User: The target is a peptidoglycan-binding protein: MATVKFFLGIVCLALAGSDSLPGGDSINLRQDPALADRKRLLQVAEKELGVRERSGKNDGPRVAGYLSYVNVPEGSAWCAAFVSWVFGQAGYPVPRTAWSPALFPLSKRTKDIRPGIVFGIYFSHLKRIAHCGFAERSDGDWLITIEGNTNPAGSREGDGVYRKRRHLKAVKYFADWAKRKGVEDEN

The starting nanobody, numbered sequentially along its chain, is: QVQLVESGGGVVQPGRSLRLSCAASGFPISFELMGWYRQAPGKQRELVASIDFDGGSKNYADSVKGRFTISRDNSKNTMYLQMNSLKPEDTAVYYCARIFYKSEGPPSPEYYWGQGTQVTVSS

Structure prediction before any mutation:
Amino acid sequence: MATVKFFLGIVCLALAGSDSLPGGDSINLRQDPALADRKRLLQVAEKELGVRERSGKNDGPRVAGYLSYVNVPEGSAWCAAFVSWVFGQAGYPVPRTAWSPALFPLSKRTKDIRPGIVFGIYFSHLKRIAHCGFAERSDGDWLITIEGNTNPAGSREGDGVYRKRRHLKAVKYFADWAKRKGVEDEN
Amino acid sequence: QVQLVESGGGVVQPGRSLRLSCAASGFPISFELMGWYRQAPGKQRELVASIDFDGGSKNYADSVKGRFTISRDNSKNTMYLQMNSLKPEDTAVYYCARIFYKSEGPPSPEYYWGQGTQVTVSS
């Protein structure tokens, strides 16, 4: 009869405190420190969707703005100018070039597809990168992109800024210019 | 505004050396395709050497290979042409160029030019 007051044995420390702690979550502390910067780049690029050339000769007020940012005349090829301009609007002093191969220096190349990564297309007859744009995301074997100096049919001779799908096998390089501010600015 | 200013031309004897400089302003040369061209009297302007954005991709005219070296100093925004073993046929006005492209039809190069510097090789 006196044993009814056994509250002692119920140290249900059940070890429960341990499982509520995300021990598995502690090993997943990876974060993309540039995620906000990548989203900002894509927001800038998205606002340019629907820009069109005035006559199809790499012209028009907005296209001339992209080209002016990289100091080449209206009428020039402008895919790299568009990429550079978007970075400039997002507060990056580089890249700033009209020369699409220069977007893919070895120090910036990556195989990790993240929002705001720059992609480049190799043209075998020119033996160089000759087209570029932004990757938004991958979707299976496909890249979802925002690009200047292109068209819905995917030919190099373009007339505007478009969101497109490109097969990953068509991409030669990716470059990551969207790094966390201050992380790689020294030197 | 884009500006290219050549210097270092002059009159030299055959077999001697000159170093040309091209000071660029209005853009960083580290990200551009750059080149040296020359034009002899009565001839067309021709490529002498080019240097791509990475500094490792260089191209030379056959007539100057092994004698001329293109380089750049990104900290000074300046491109160079070291001209060794100069010959009378190297006599020309030498131009610095920034090379860019239009997309109309087959792509062809367009240029921003410097004003040029005279190189004269004579005894």
């Amino acid at each position: 009869m006196a044993t009814v007051k056994f509250f002692l044995g119920i140290v249900c420390l059940a070890l429960a405190g341990s499982d509520s702690l995300p021990g598995g979550d502690s090993i997943n502390l990876r974060q993309d420190p540039a995620l906000a910067d990548r989203k900002r780049l894509l927001q800038v690029a998205e606002k340019e969707l629907g820009v069109r050339e005035r006559s199809g000769k790499n012209d028009g007020p907005r296209v001339a703005g992209y080209l002016s940012y990289v100091n080449v005349p209206e009428g020039s090829a402008w895919c790299a100018a568009f990429v550079s301009w978007v970075f400039g609007q997002a507060g990056y002093p580089v890249p700033r070039t009209a020369w699409s191969p220069a977007l893919f220096p070895l120090s910036k190349r990556t195989k990790d597809i993240r929002p705001g990564i720059v992609f480049g297309i190799y043209f075998s007859h020119l033996k160089r990168i000759a087209h570029c744009g932004f990757a938004e995301r991958s979707d299976g074997d496909w890249l979802i992109t925002i690009e200047g100096n292109t068209n819905p049919a995917g030919s190099r001779e373009g007339d505007g800024v478009y969101r497109k799908r490109r097969h990953l096998k068509a991409v030669k390089y990716f470059a990551d210019w969207a790094k966390r501010k201050g992380v790689e600015d020294e030197n | 505004q884009v500006q290219l200013v050549e210097s270092g031309g002059g009159v030299v004897q055959p077999g001697r050396s000159l170093r040309l400089s091209c000071a660029a302003s209005g853009f960083p040369i580290s990200f551009e395709l750059m080149g040296w061209y020359r034009q002899a009297p009565g001839k067309q302007r021709e490529l002498v050497a080019s240097i791509d954005f990475d500094g490792g991709s260089k191209n030379y005219a056959d007539s100057v290979k092994g004698r001329f070296t293109i380089s750049r100093d990104n900290s000074k925004n300046t491109m160079y042409l070291q001209m060794n073993s100069l010959k009378p046929e190297d006599t020309a006005v030498y131009y610095c160029a920034r090379i860019f492209y239009k997309s109309e039809g087959p792509p062809s190069p367009e240029y921003y030019w410097g004003q040029g510097t005279q190189v004269t090789v004579s005894s």

Model: Every structure and binding outcome here is a computer prediction, and none is an experimental measurement.

User: What happens with D52->M, in the binder's CDR2?

Model: This change is predicted to be harmful. It replaces a short, negatively charged side chain with a longer, nonpolar one. Neither version has a reliable placement on the target, so contacts cannot explain the difference. The starting design remains the template, the best design so far, on which each step builds.

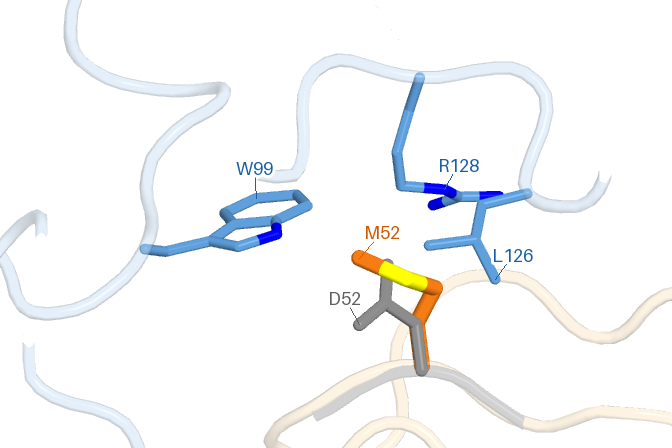
Binder change D52->M, with the old side chain in gray, the new one in orange, and target residues W99, L126 and R128 in blue. Here and below, any dashes link polar atoms that lie close in one sampled model; a bond that most other predictions lack is treated as absent in the text.

User: And D52->N at the same position?

Model: It is also predicted to be harmful. Asparagine keeps roughly the shape of aspartate but drops the charge. Since both replacements are neutral, the carboxylate may matter here, though that is a tentative inference while the binding geometry is unresolved.

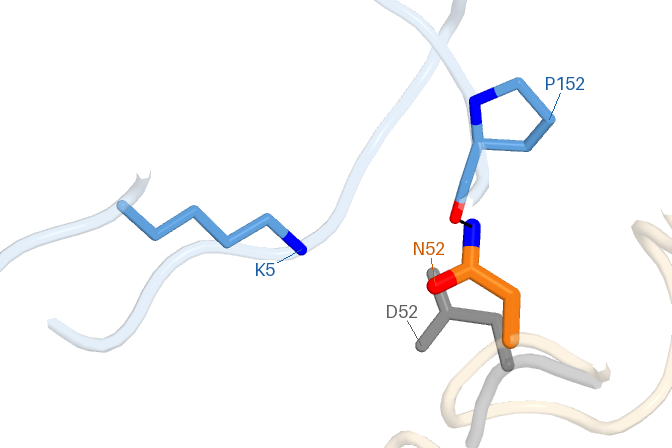
Binder change D52->N, shown with target residues K5 and P152.

User: What about R98->D, at the base of CDR3?

Model: The prediction is that it is harmful, so the binder keeps R98. A long, positive side chain becomes a short, negative one, altering reach and charge together. With no dependable complex before or after, it is unclear which matters.

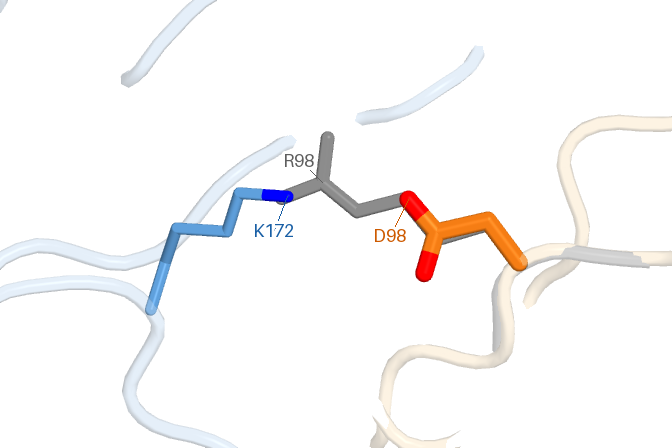
Binder change R98->D, shown with target residue K172.

User: How does L33->F in CDR1 fare?

Model: Phenylalanine is predicted to be harmful here. The position stays hydrophobic but takes on a bulkier, flat ring. It may fit less well, although the nanobody's placement is too uncertain to point to any clash.

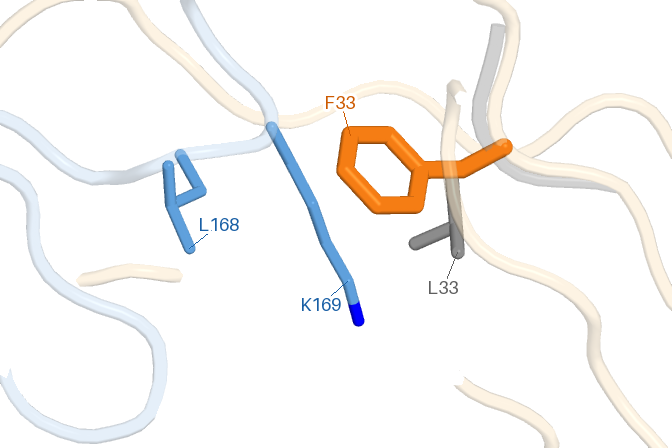
Binder change L33->F, shown with target residues L168 and K169.

User: What does F53->Y do in CDR2?

Model: This step is predicted to be harmful, and the template is still the starting design. Tyrosine adds only a hydroxyl to the ring. Such a group is costly to bury without a hydrogen-bond partner, but there are no trustworthy contacts to test that explanation.

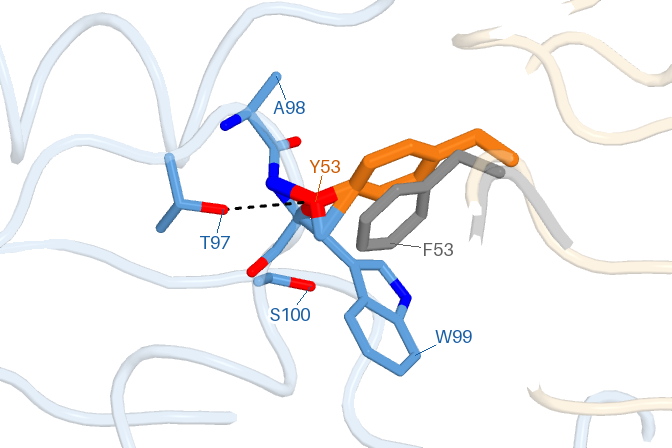
Binder change F53->Y, shown with target residues T97, A98, W99 and S100.

User: And I29->F, in CDR1?

Model: That is predicted to be very helpful, and the variant becomes the template. The nanobody now takes a well-defined position on the target, yet its F29 makes no consistent contact there. The effect is therefore probably indirect. This position often points into the body of an antibody domain, where a larger ring could brace CDR1 and help present its neighbors to the target.

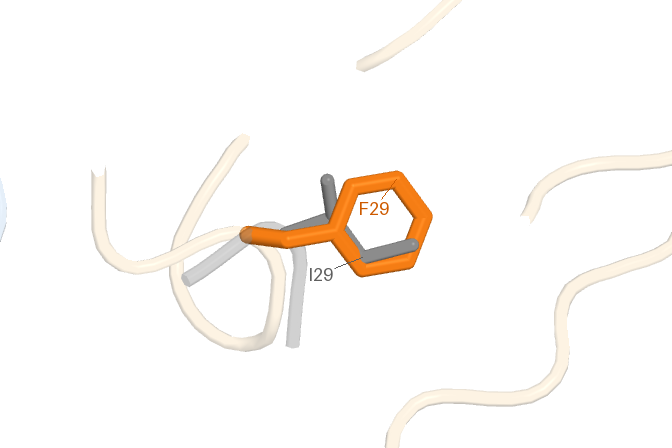
Binder change I29->F, with no target residue near enough to be drawn.

User: With F29 in place, what about F53->V?

Model: Valine is predicted to be very harmful. In the template, the binder's F53 rests against target W99, P101, A102 and P105, a largely nonpolar patch well suited to an aromatic ring. With V53, the complex is no longer reliably defined. Valine is hydrophobic too, so the likely problem is that it is too small to cover the patch.

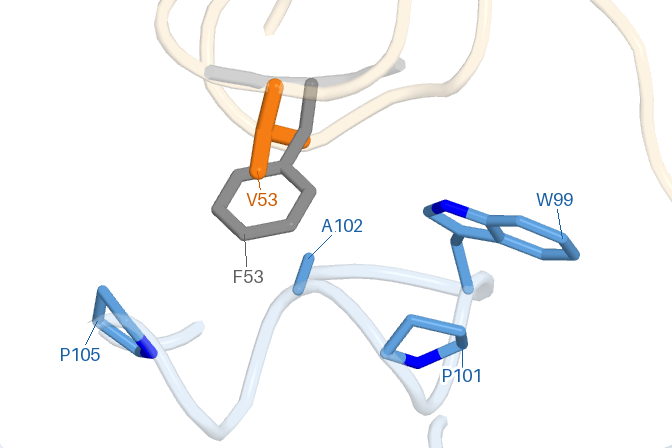
Binder change F53->V, shown with target residues W99, P101, A102 and P105.

User: How does E104->N in CDR3 turn out?

Model: It is predicted to be strongly harmful. The binder's E104 lies against target E157 in the template, and with asparagine the nanobody has no settled placement. Contact between two acidic residues is not obviously favorable, so it does not explain the result. Glutamate's length or charge may matter in some other way, and E104 stays.

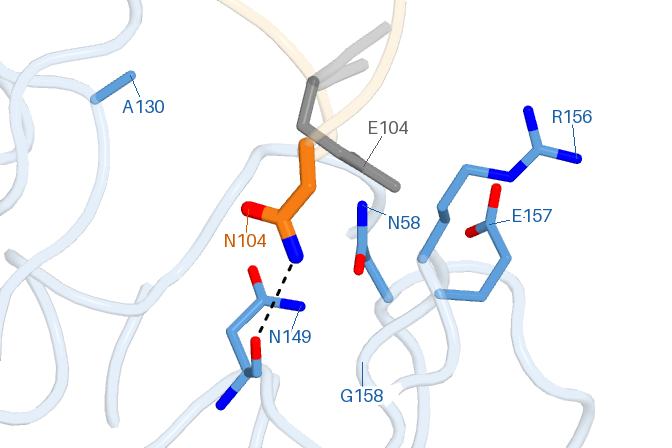
Binder change E104->N, shown with target residues including N149, R156 and E157.

User: What comes of F100->D, also in CDR3?

Model: A very harmful effect is predicted. The binder's F100 ring sits against target V72 and P73, whereas the aspartate variant yields no convincing complex. Those target side chains offer hydrocarbon surface and nothing to balance a charge, so aspartate probably loses the packing while also being costly to pull out of water.

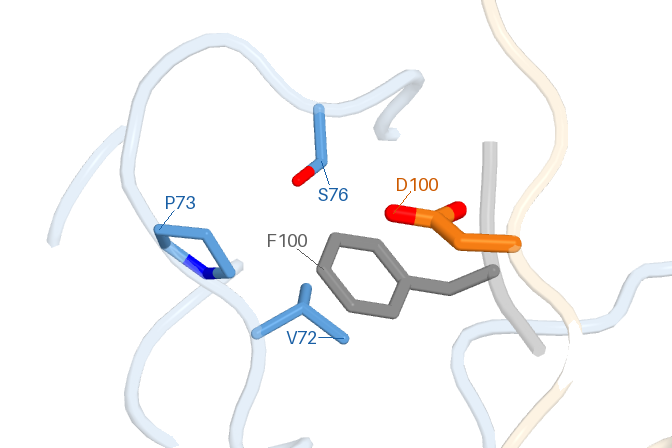
Binder change F100->D, shown with target residues V72, P73 and S76.

User: What about P28->I in CDR1?

Model: This change is predicted to be highly helpful, and I28 joins F29 in the template. Proline and isoleucine both lie against target R96, so the local partner is the same. Farther away, the binder's E104 gains a hydrogen bond to target H131. Isoleucine may suit the hydrocarbon stem of the arginine, or removing proline's backbone constraint may let the whole nanobody seat better. The contacts do not separate these possibilities.

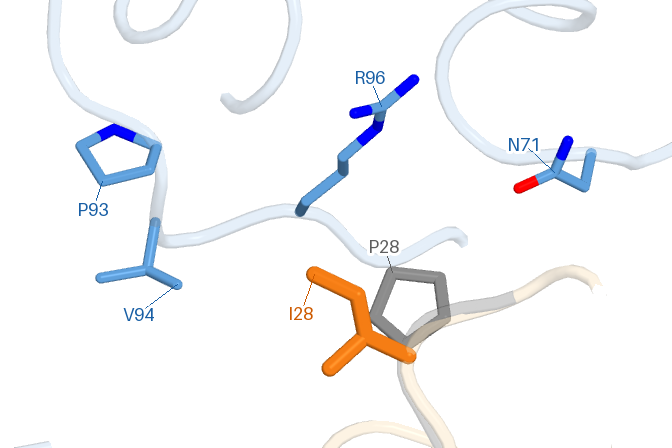
Binder change P28->I, shown with target residues N71, P93, V94 and R96.

User: And Y112->V, at the end of CDR3?

Model: The step is predicted to be very harmful. In the template, the binder's Y112 hydrogen-bonds to the backbone of target N71 and leans on V72 and P73. After the change, the binding arrangement becomes uncertain. Valine has neither tyrosine's hydroxyl nor its broad ring, so it plausibly gives up both roles at once.

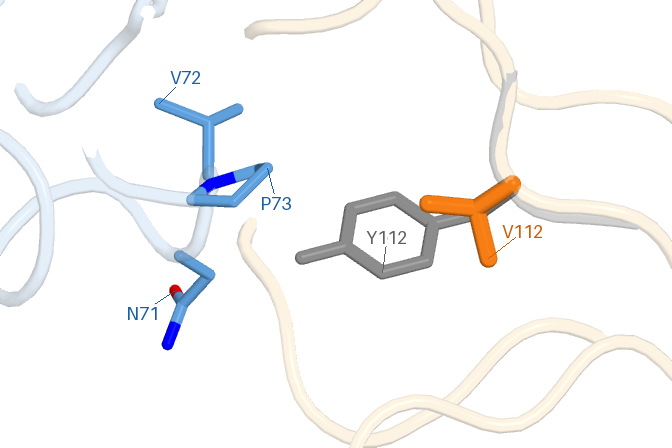
Binder change Y112->V, shown with target residues N71, V72 and P73.

User: How does Y101->W in CDR3 do?

Model: Tryptophan is predicted to be severely harmful. The binder's Y101 forms a backbone-to-backbone hydrogen bond with target A77 and packs against W99, while the variant cannot be placed with confidence. A backbone bond needs precise positioning, and the larger double ring may push the loop out of line. Being aromatic does not seem to be enough here.

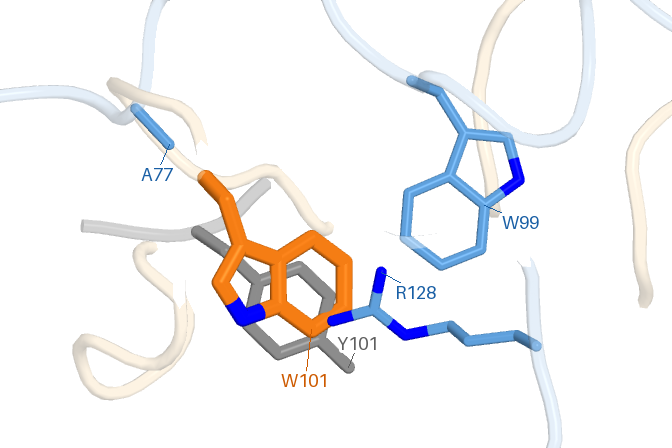
Binder change Y101->W, shown with target residues A77, W99 and R128.

User: What happens with P106->A, in the middle of CDR3?

Model: It is predicted to be helpful, so the template now carries A106 along with I28 and F29. The binder's P106 only grazes target R156, and A106 just brushes L126 and R128. The larger shifts are nearby: binder E104 now packs against target H131, and the backbone of binder G105 gains a hydrogen bond to target H125, while binder P107 loses its contact with target L126. Removing a rigid proline probably lets the loop settle against the two histidines.

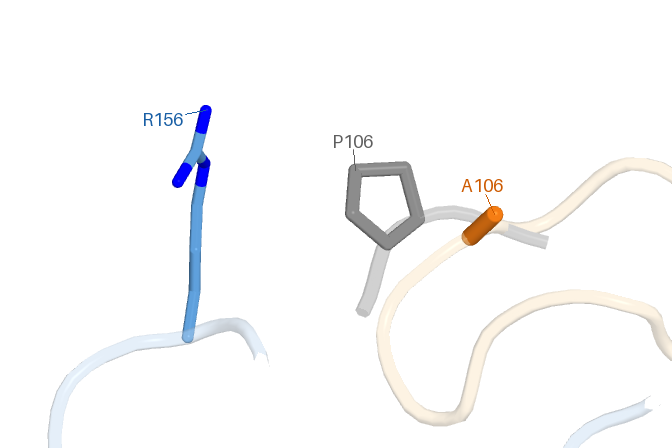
Binder change P106->A, shown with target residue R156.

User: And S103->G, in the same loop?

Model: That one is predicted to be very harmful. The binder's S103 makes only glancing contact with target A77. In the variant, the nanobody sits differently, with G103 skimming target N149. Such light contacts do not account for so large a loss. Glycine may make the loop too flexible to hold its neighboring residues in place.

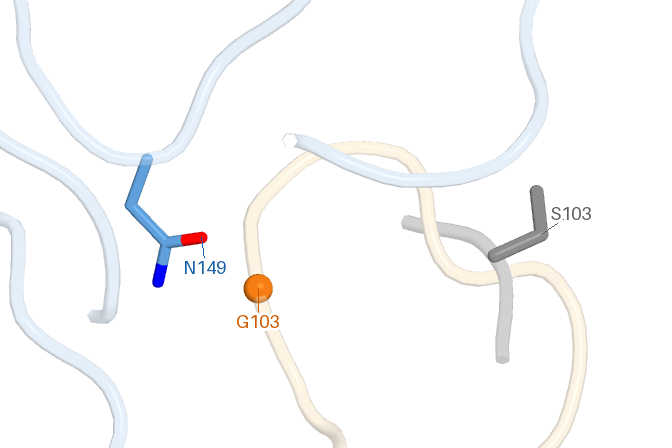
Binder change S103->G, shown with target residue N149.

User: Back in CDR1, what does L33->G do?

Model: The predictions mark it as strongly harmful. The binder's L33 nestles against target W99 in the template, and with glycine no clear binding position remains. Removing the side chain presumably leaves a gap beside the tryptophan ring and may also loosen the backbone.

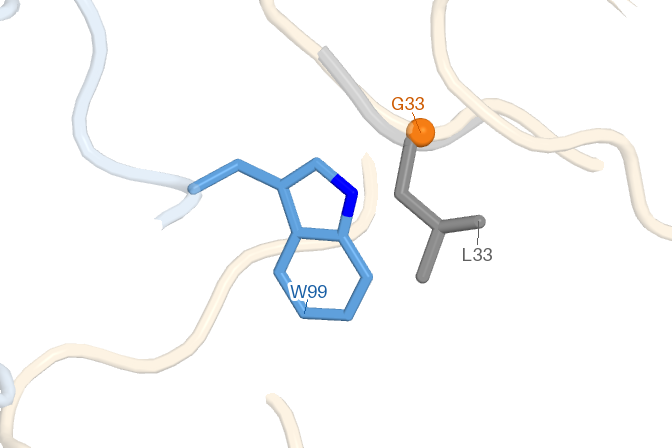
Binder change L33->G, shown with target residue W99.

User: And L33->D?

Model: Aspartate is predicted to be very harmful as well, so the template keeps L33. The packing of this position against target W99 is lost, and the nanobody adopts a different arrangement in which D33 only just reaches target L126. Together with the glycine result, and phenylalanine on the starting design, this suggests a preference for a medium-sized, nonpolar side chain.

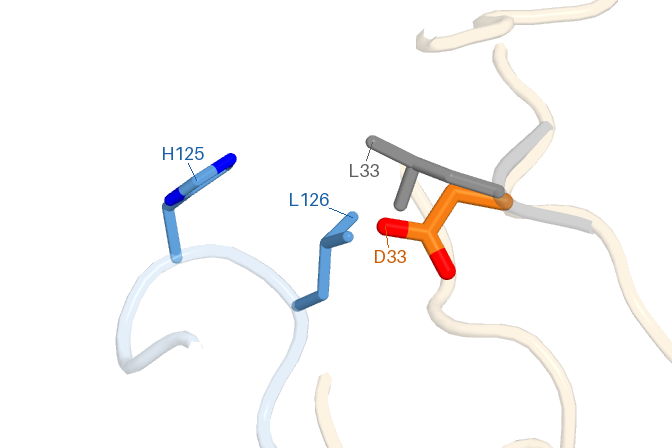
Binder change L33->D, shown with target residues H125 and L126.

User: Which design comes out best overall?

Model: It is the template carrying P28->I, I29->F and P106->A. Its predicted binding is far better than that of the starting design, and its interface is modelled with confidence.

Its sequence is: QVQLVESGGGVVQPGRSLRLSCAASGFIFSFELMGWYRQAPGKQRELVASIDFDGGSKNYADSVKGRFTISRDNSKNTMYLQMNSLKPEDTAVYYCARIFYKSEGAPSPEYYWGQGTQVTVSS

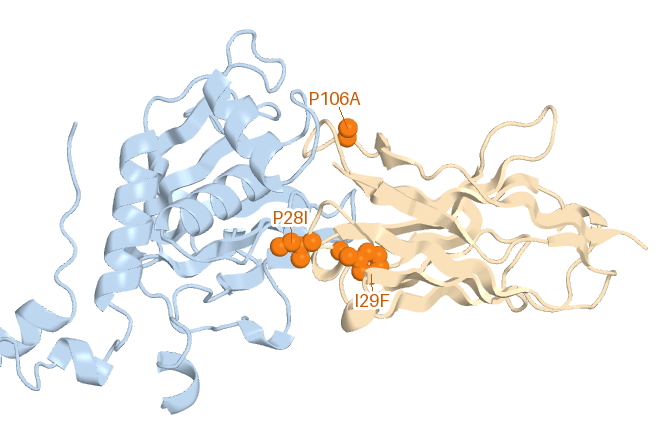
The whole final complex, with the target in pale blue, the binder in pale orange, and the side chains that differ from the start as orange spheres.

User: What does this target want from a binder?

Model: The predictions favor closely fitted packing around target W99. The binder supplies a medium aliphatic side chain at L33, aromatic rings at F53 and Y101, and a hydrogen bond from D52. Nearby, binder F31 covers target V94 through T97, A102 and W177, and binder E32 hydrogen-bonds to target T97 and the A98 backbone, though no step tests either position.

At a second patch, target V72 and P73, the predictions favor the binder's aromatic F100 and Y112. Binder R98 and Y112 also hydrogen-bond to the adjoining target backbone, both at N71 and R98 at V70 too. Along CDR3, the backbones of Y101 and K102 pair with target A77, the long acidic E104 reaches target H131, and the G105 backbone bonds to target H125.

Loop shape appears to matter too, since the favored I28, F29 and A106 add little direct contact of their own. The predictions argue against shrinking the binder's contacting aromatics, enlarging L33 or Y101, adding a hydroxyl at F53, putting aspartate on the nonpolar patches, replacing the charged D52, R98 or E104, and introducing glycine at L33 or S103.